How can a binder grip a surface where long, positively charged arginine and lysine side chains lie among small polar groups? Charges need partners, and polar groups that lose water need new hydrogen bonds. This site on a bacterial ArsC family reductase poses that problem to a nanobody.

Target sequence: MAITLYGIKNCDTIKKARKWLDEAGIDYRFHDHRADGLNPDDLDSWLAKLGWEALLNSRGTTFRALPDEAKQGLDTAKARALLLENPAMIKRPLLDRDGELTLGFKADHYQSLFSR

Starting nanobody: QVQLVETGGGLVQPGGSLRLSCTASGFTIFDSEMNWVRQAPGKGLEWLSGIEPDSDTTYYADSVKGRFTISRDNAKNTLYLQMNSLQPDDTAVYFCAKDADDFEYGTSGHGFDIWGQGTQVTVSS

A model of the two together, with the target as the first chain:
């Protein structure tokens, strides 16, 4: 069973998720979008499974900083381009459990996921 | 208890400079998306600048680009806004704000979840 946690290494929610996984004894790999890069094939898989609206953080600083034209008429293709250029707009953490994707971290949700 | 406290506001002449400070307690600013916003008299909130967690990547609104510089001192857990070439239209209460980055599963994060009390900047002859 391959378990990967994606995000940005020193982000508060990533630290919380990693602490939970470590304390639960879960064997996982952490992938830092900045240090390790963003694989376009992985991004395409995530977009296909979750949709761009679920994956793109449109409420954060990086999105606020975009030109108005870049924010209009969003679809999968435009979101893909934005996320490749600005990985900080990918919602985090993203948990991949053998292709089963979970966005965000809540301890009780992770407890439910790993109890089965 | 999480808190943001802004200081450094005041009265300055047009063309002048000020440096605002925002000290955080209860969380680490390096781990969060941090922002400066302002509210001019009778106006809504205007986002000015932001800085990404774990990075030197910074962003600016067009209205302040080239005049304002966001930075932080991680040892002091303090965010800064250096404001140069100030004009009367820059008169406002200035706030630092933290983006929400505590996402629930299957949902996006919220906007700002922690605000300071603000510091007044007045640009006047």
């Amino acid at each position: 069973m391959a378990i990967t946690l994606y995000g940005i290494k020193n982000c508060d929610t990533i630290k919380k998720a990693r602490k939970w996984l470590d304390e639960a004894g879960i064997d996982y790999r952490f992938h830092d979008h900045r240090a390790d890069g963003l694989n376009p094939d992985d991004l395409d898989s995530w977009l296909a499974k979750l949709g761009w609206e679920a994956l793109l953080n449109s409420r954060g600083t990086t999105f606020r900083a975009l030109p108005d034209e870049a924010k209009q008429g969003l679809d999968t293709a435009k979101a893909r381009a934005l996320l490749l250029e600005n990985p900080a707009m990918i919602k985090r953490p993203l948990l991949d459990r053998d292709g089963e994707l979970t966005l965000g971290f809540k301890a009780d949700h992770y407890q439910s996921l790993f109890s089965r | 208890q999480v808190q943001l406290v802004e200081t450094g506001g005041g009265l300055v002449q047009p063309g002048g400079s000020l440096r605002l400070s925002c000290t955080a307690s209860g969380f680490t600013i390096f781990d969060s998306e941090m922002n400066w916003v302002r509210q001019a008299p009778g106006k809504g909130l205007e986002w000015l600048s932001g800085i990404e967690p774990d990075s030197d990547t910074t962003y600016y609104a067009d209205s302040v680009k080239g005049r304002f510089t966001i930075s932080r001192d991680n040892a002091k857990n303090t965010l800064y806004l250096q404001m140069n070439s100030l004009q009367p239209d820059d008169t406002a209460v200035y706030f630092c704000a933290k983006d929400a980055d505590d996402f629930e599963y299957g949902t996006s994060g919220h906007g700002f979840d922690i605000w300071g009390q603000g510091t007044q900047v007045t640009v006047s002859s």

All structures and binding effects here are computed predictions, not experimental findings. Numbering is sequential along each chain rather than by an antibody scheme. Each substitution is made in the working design, the best nanobody so far, and judged against it.

## Design 1

Problem: Binder S108, in CDR3, grazes target K91. What does S108->V do?

Solution: The substitution is predicted to be neutral and is not kept. Valine finds no lasting partner, and a new salt bridge from binder D102 to target K106 brings no evident advantage.

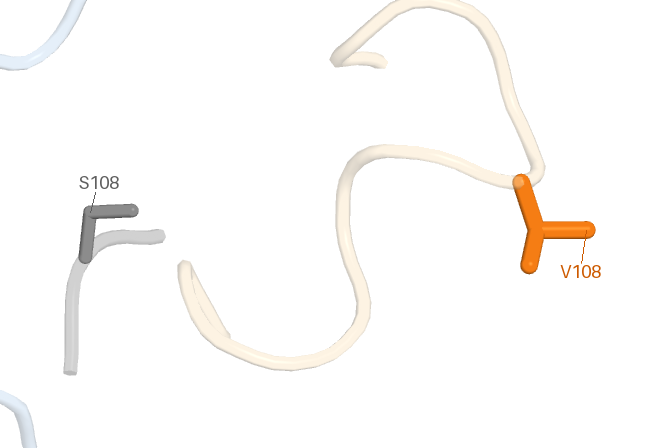
S108->V is overlaid with the old side chain gray and the new orange; target residues, blue in other close-ups, are too distant to appear. The close-ups each come from a single predicted structure, whose polar contacts are dashed; the text counts only contacts that most of the models share.

## Design 2

Problem: CDR3 residue G111 lightly touches target R59 and R64. How does G111->D fare?

Solution: It is predicted to be deleterious, so glycine stays. No reliable pose emerges, leaving the cause uncertain; the loop may need glycine's small size or flexibility.

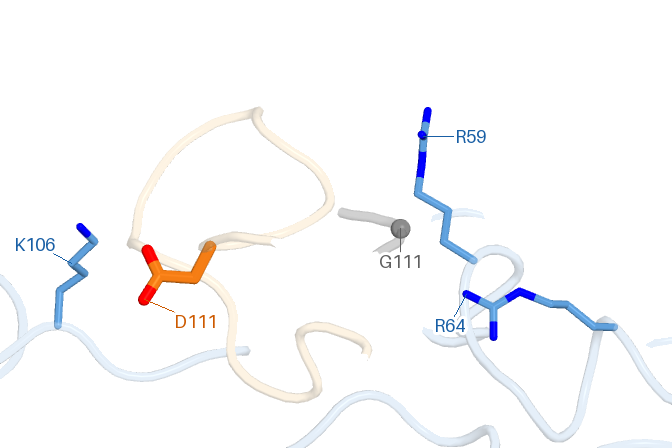
G111->D is laid onto the earlier pose beside target R59, R64 and K106.

## Design 3

Problem: F103 in CDR3 rests against target R92 and G104. What follows from F103->I?

Solution: The predicted effect is neutral, and phenylalanine remains. Isoleucine makes no steady contact, suggesting that the ring contributes little in this design.

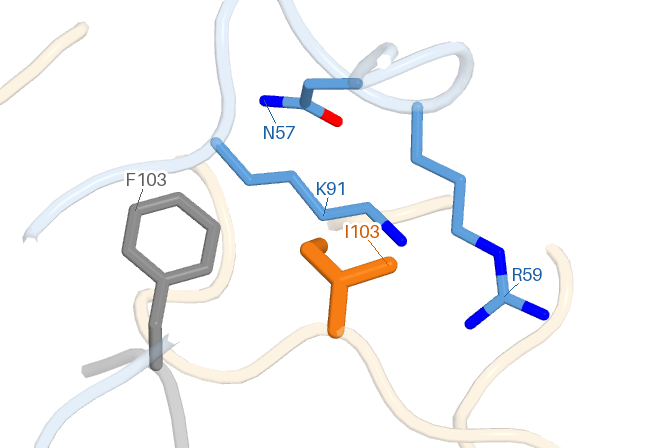
F103->I is overlaid near target N57, R59 and K91.

## Design 4

Problem: D54 in CDR2 touches and hydrogen-bonds to target N10, while its backbone bonds to target R34. What happens with D54->G?

Solution: This substitution is predicted to stabilize the complex and enters the working design. Glycine only brushes those two residues, but binder F30 now lies against target N10. Removing aspartate may allow that packing while avoiding the cost of stripping water from a carboxylate.

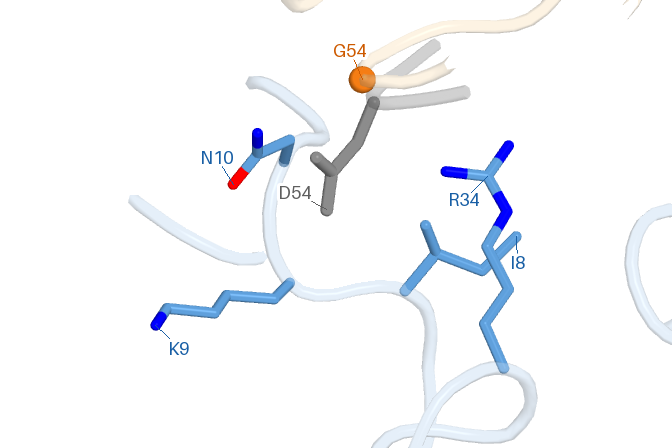
D54->G is shown with target I8, K9, N10 and R34.

## Design 5

Problem: D102 in CDR3 skims target N57 and K91. Does D102->Y matter?

Solution: It is predicted to be neutral and is set aside. Tyrosine leans on target K91 and L103, and binder D31 gains contact with target N10, but this extra packing apparently offers no net gain.

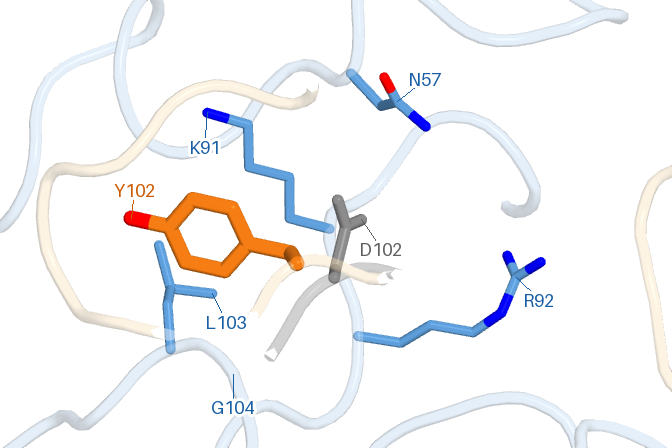
D102->Y appears among target N57, K91, R92, L103 and G104.

## Design 6

Problem: CDR3 residue E104 lies against target K106 and forms a salt bridge with it. What comes of E104->W?

Solution: The prediction is neutral, so glutamate stays. Tryptophan keeps the packing without the charge pair; its ring may compensate by covering part of the lysine.

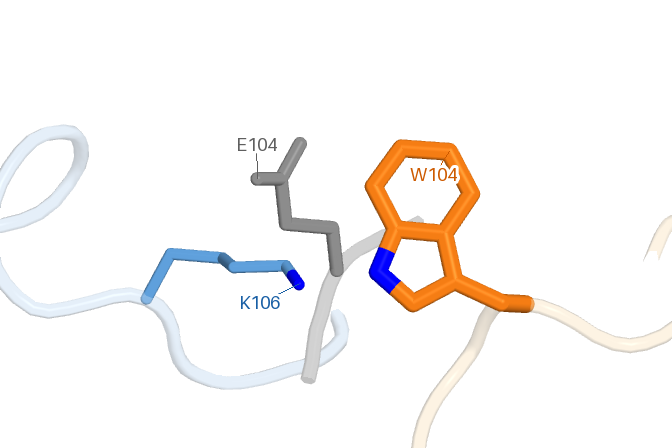
E104->W is overlaid beside target K106.

## Design 7

Problem: Y105 in CDR3 sits against target A54 and L103. How does Y105->W compare?

Solution: Predicted stability is about the same, and tyrosine is retained. Tryptophan meets the same two residues, so either ring seems to suit this nonpolar patch.

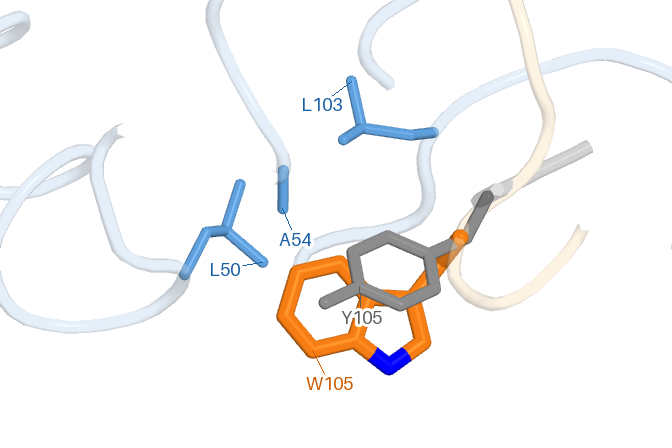
Y105->W is shown with target L50, A54 and L103.

## Design 8

Problem: Binder F103 now only grazes target T13 and the stretch from L103 to K106. What does F103->T change?

Solution: The substitution is predicted to be neutral and is not adopted. Threonine settles against target K106, perhaps making up for the ring's faint contacts.

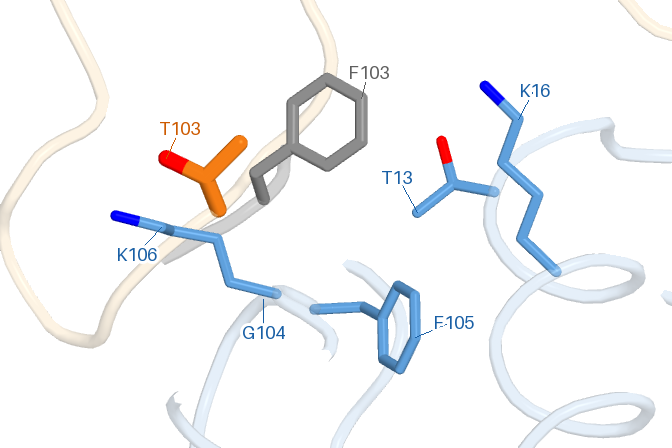
F103->T appears with target T13, K16, G104, F105 and K106.

## Design 9

Problem: Y59 in CDR2 covers target T61, T62 and A65, all in a helix. What is the effect of Y59->L?

Solution: A neutral effect is predicted, leaving tyrosine in place. Leucine covers the same residues, and binder D31 gains contact with target N10. Nonpolar bulk seems sufficient here.

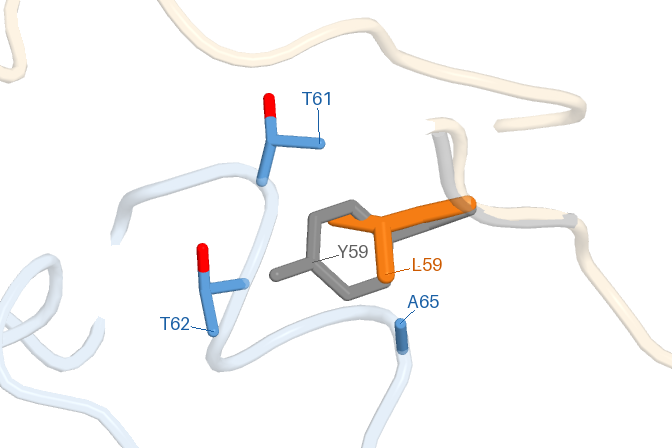
Y59->L is shown beside target T61, T62 and A65.

## Design 10

Problem: D31 in CDR1 contacts target C11, D12 and K15, with a salt bridge to K15 and a hydrogen bond between its backbone and that of D12. Where does D31->L lead?

Solution: Leucine is predicted to be beneficial and joins the working design. It keeps the backbone bond and fits against target N10, D12 and K15. Nonpolar packing, with the removal of a negative charge beside target D12, probably outweighs the lost salt bridge.

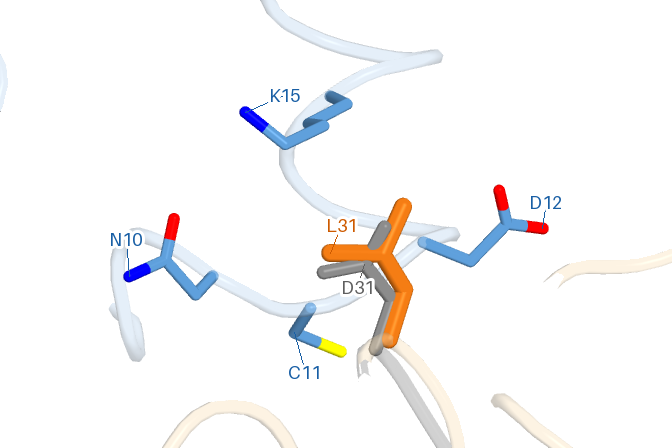
D31->L appears with target N10, C11, D12 and K15.

## Design 11

Problem: Binder D102 now has no persistent target contact. How does the complex respond to D102->P?

Solution: Proline is predicted to stabilize it and is carried forward. The ring nestles against target N57 and K91, and binder D101 no longer sits close to the like charge of target D12. Because proline restricts the backbone, it may hold CDR3 in a better-fitting shape.

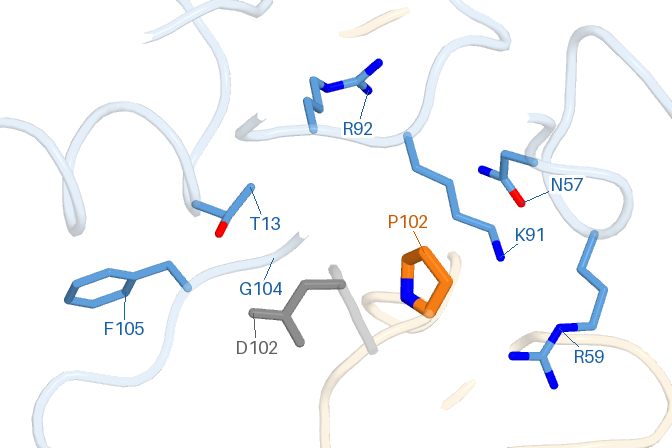
D102->P is shown amid target residues including N57, R59, K91 and R92.

## Design 12

Problem: D101 in CDR3 makes only glancing contact with target T13. What results from D101->T?

Solution: It is predicted to be strongly deleterious, so aspartate stays. Threonine likewise grazes T13; binder F103 loses its packing with target L103, while binder S108 gains a backbone hydrogen bond to target R59. These shifts do not explain so large an effect.

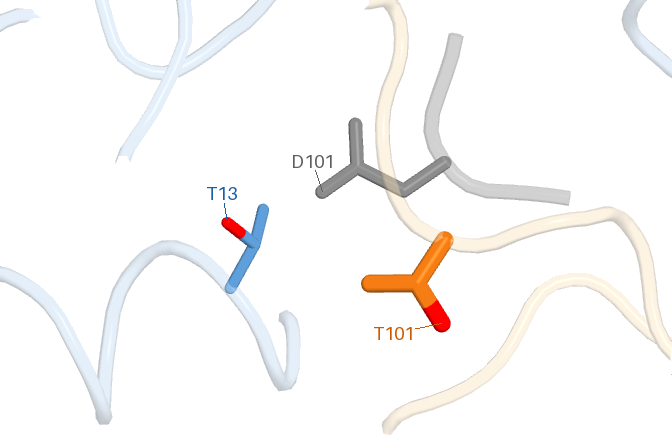
D101->T appears beside target T13.

## Design 13

Problem: Binder P102 rests on target N57 and K91. What does P102->V do?

Solution: Valine is predicted to destabilize the complex and is dropped. It retains only the K91 contact, and binder D99 loses its hydrogen bond to the backbone of target T61. Together with the tyrosine result, this suggests that proline's shape matters more than nonpolar bulk.

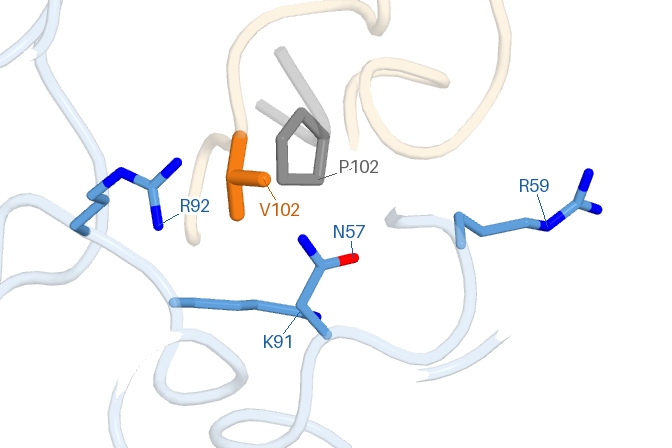
P102->V is shown with target N57, R59, K91 and R92.

## Design 14

Problem: S55 in CDR2 just reaches target R34. How does S55->K fare?

Solution: The substitution is predicted to be neutral, and serine remains. Lysine packs against R34, bringing two positive charges together. Binder E104 gains a salt bridge to target K106, and binder S108 and G111 gain backbone hydrogen bonds to target R59 and R64, respectively. Repulsion may cancel these gains.

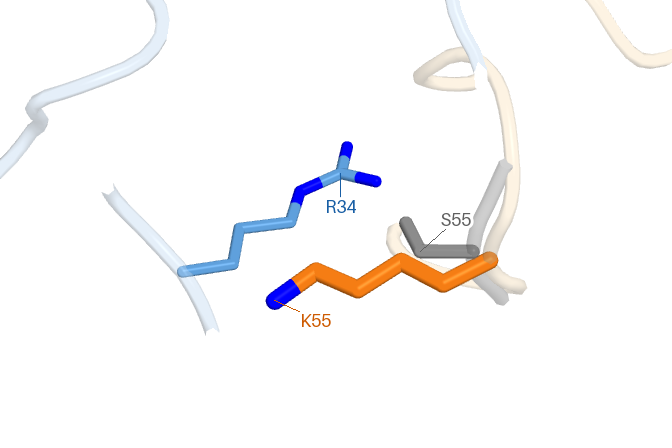
S55->K appears next to target R34.

## Design 15

Problem: Binder F103 now lies against target K91, L103 and G104. What follows from F103->Y?

Solution: A deleterious effect is predicted, so phenylalanine stays. Tyrosine only skims this region, and binder D99 loses its bond to the backbone of target T61. The site may now fit too closely to accept an added hydroxyl; the neutral isoleucine and threonine results come from earlier working designs, without binder P102.

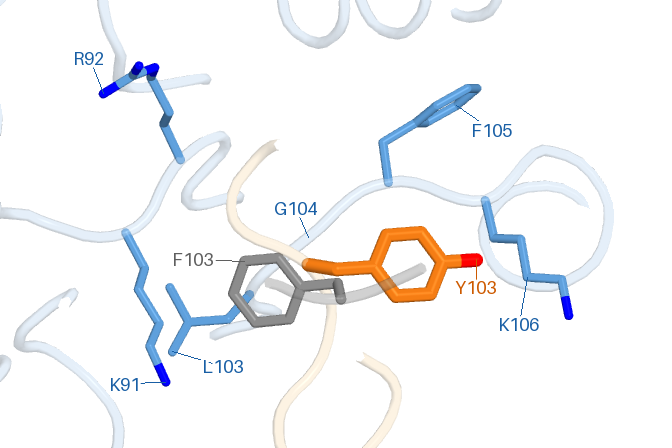
F103->Y is shown with target K91, R92 and L103 through K106.

## Design 16

Problem: G50 in CDR2 brushes target T61. What happens with G50->I?

Solution: Isoleucine is predicted to destabilize the complex greatly and is not kept. The variant has no dependable pose to interpret, though a branched side chain may simply lack room.

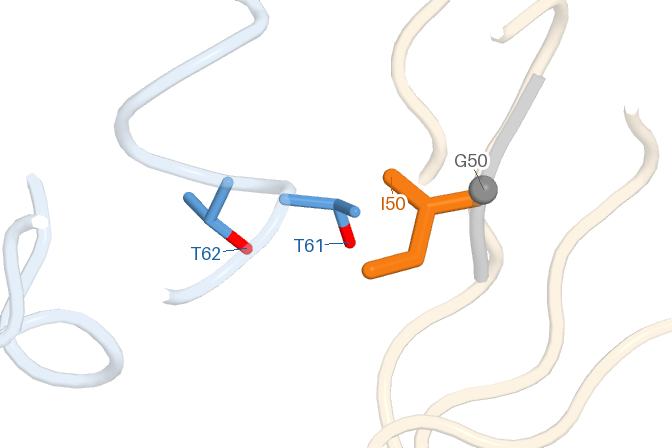
G50->I is shown near target T61 and T62.

## Design 17

Problem: With binder G50 still just touching target T61, what does G50->A do?

Solution: Alanine is predicted to be strongly deleterious, so glycine remains. The methyl group presses on T61, while binder L31 loses contact with target C11 and binder P102 with target K91. As with isoleucine, crowding is plausible: even a small side chain may shift the whole nanobody.

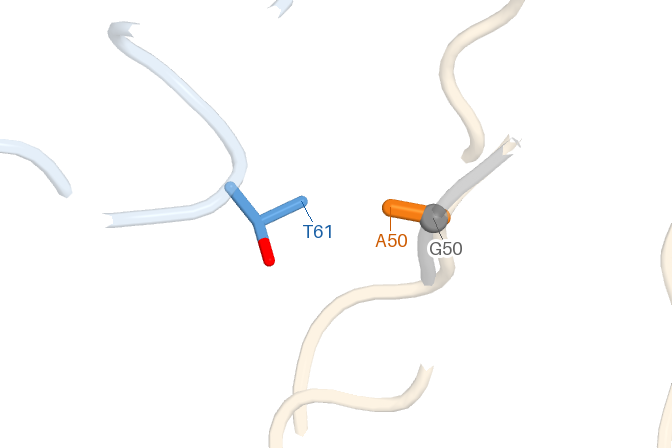
G50->A appears beside target T61.

## What the predictions favor

The best design carries D54->G, D31->L and D102->P. It is predicted to form a far more stable complex than the start, with moderate confidence in the modelled interface.

Final nanobody: QVQLVETGGGLVQPGGSLRLSCTASGFTIFLSEMNWVRQAPGKGLEWLSGIEPGSDTTYYADSVKGRFTISRDNAKNTLYLQMNSLQPDDTAVYFCAKDADPFEYGTSGHGFDIWGQGTQVTVSS

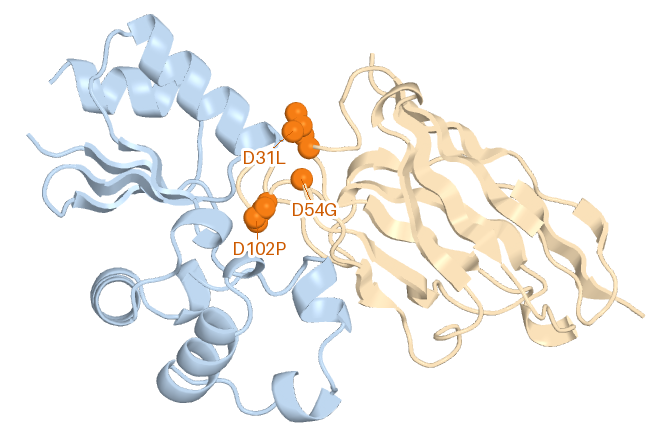
The final complex has the target in pale blue and the binder in pale orange, with orange spheres marking the substituted positions.

The modelled interface pairs acidic side chains with arginines: binder E33, E52 and D99 meet target R92, R34 and R64, respectively. Along target T61 to A65, binder N35 supplies hydrogen bonds, while binder W47, Y59 and F112 supply packing. Backbone hydrogen bonds link binder L31, P53 and T107 to target D12, R34 and R59. Of these binder positions, only 31 and 59 are varied here, so the other roles rest on structure alone.

In the binder, the predictions favor leucine at 31, glycine at 54 with F30 against target N10, and proline at 102. They tolerate leucine at 59 and tryptophan at 104 or 105. They favor keeping G50, D101 and G111 despite their faint contacts, and avoiding added bulk at 50, threonine at 101, tyrosine at 103 and aspartate at 111.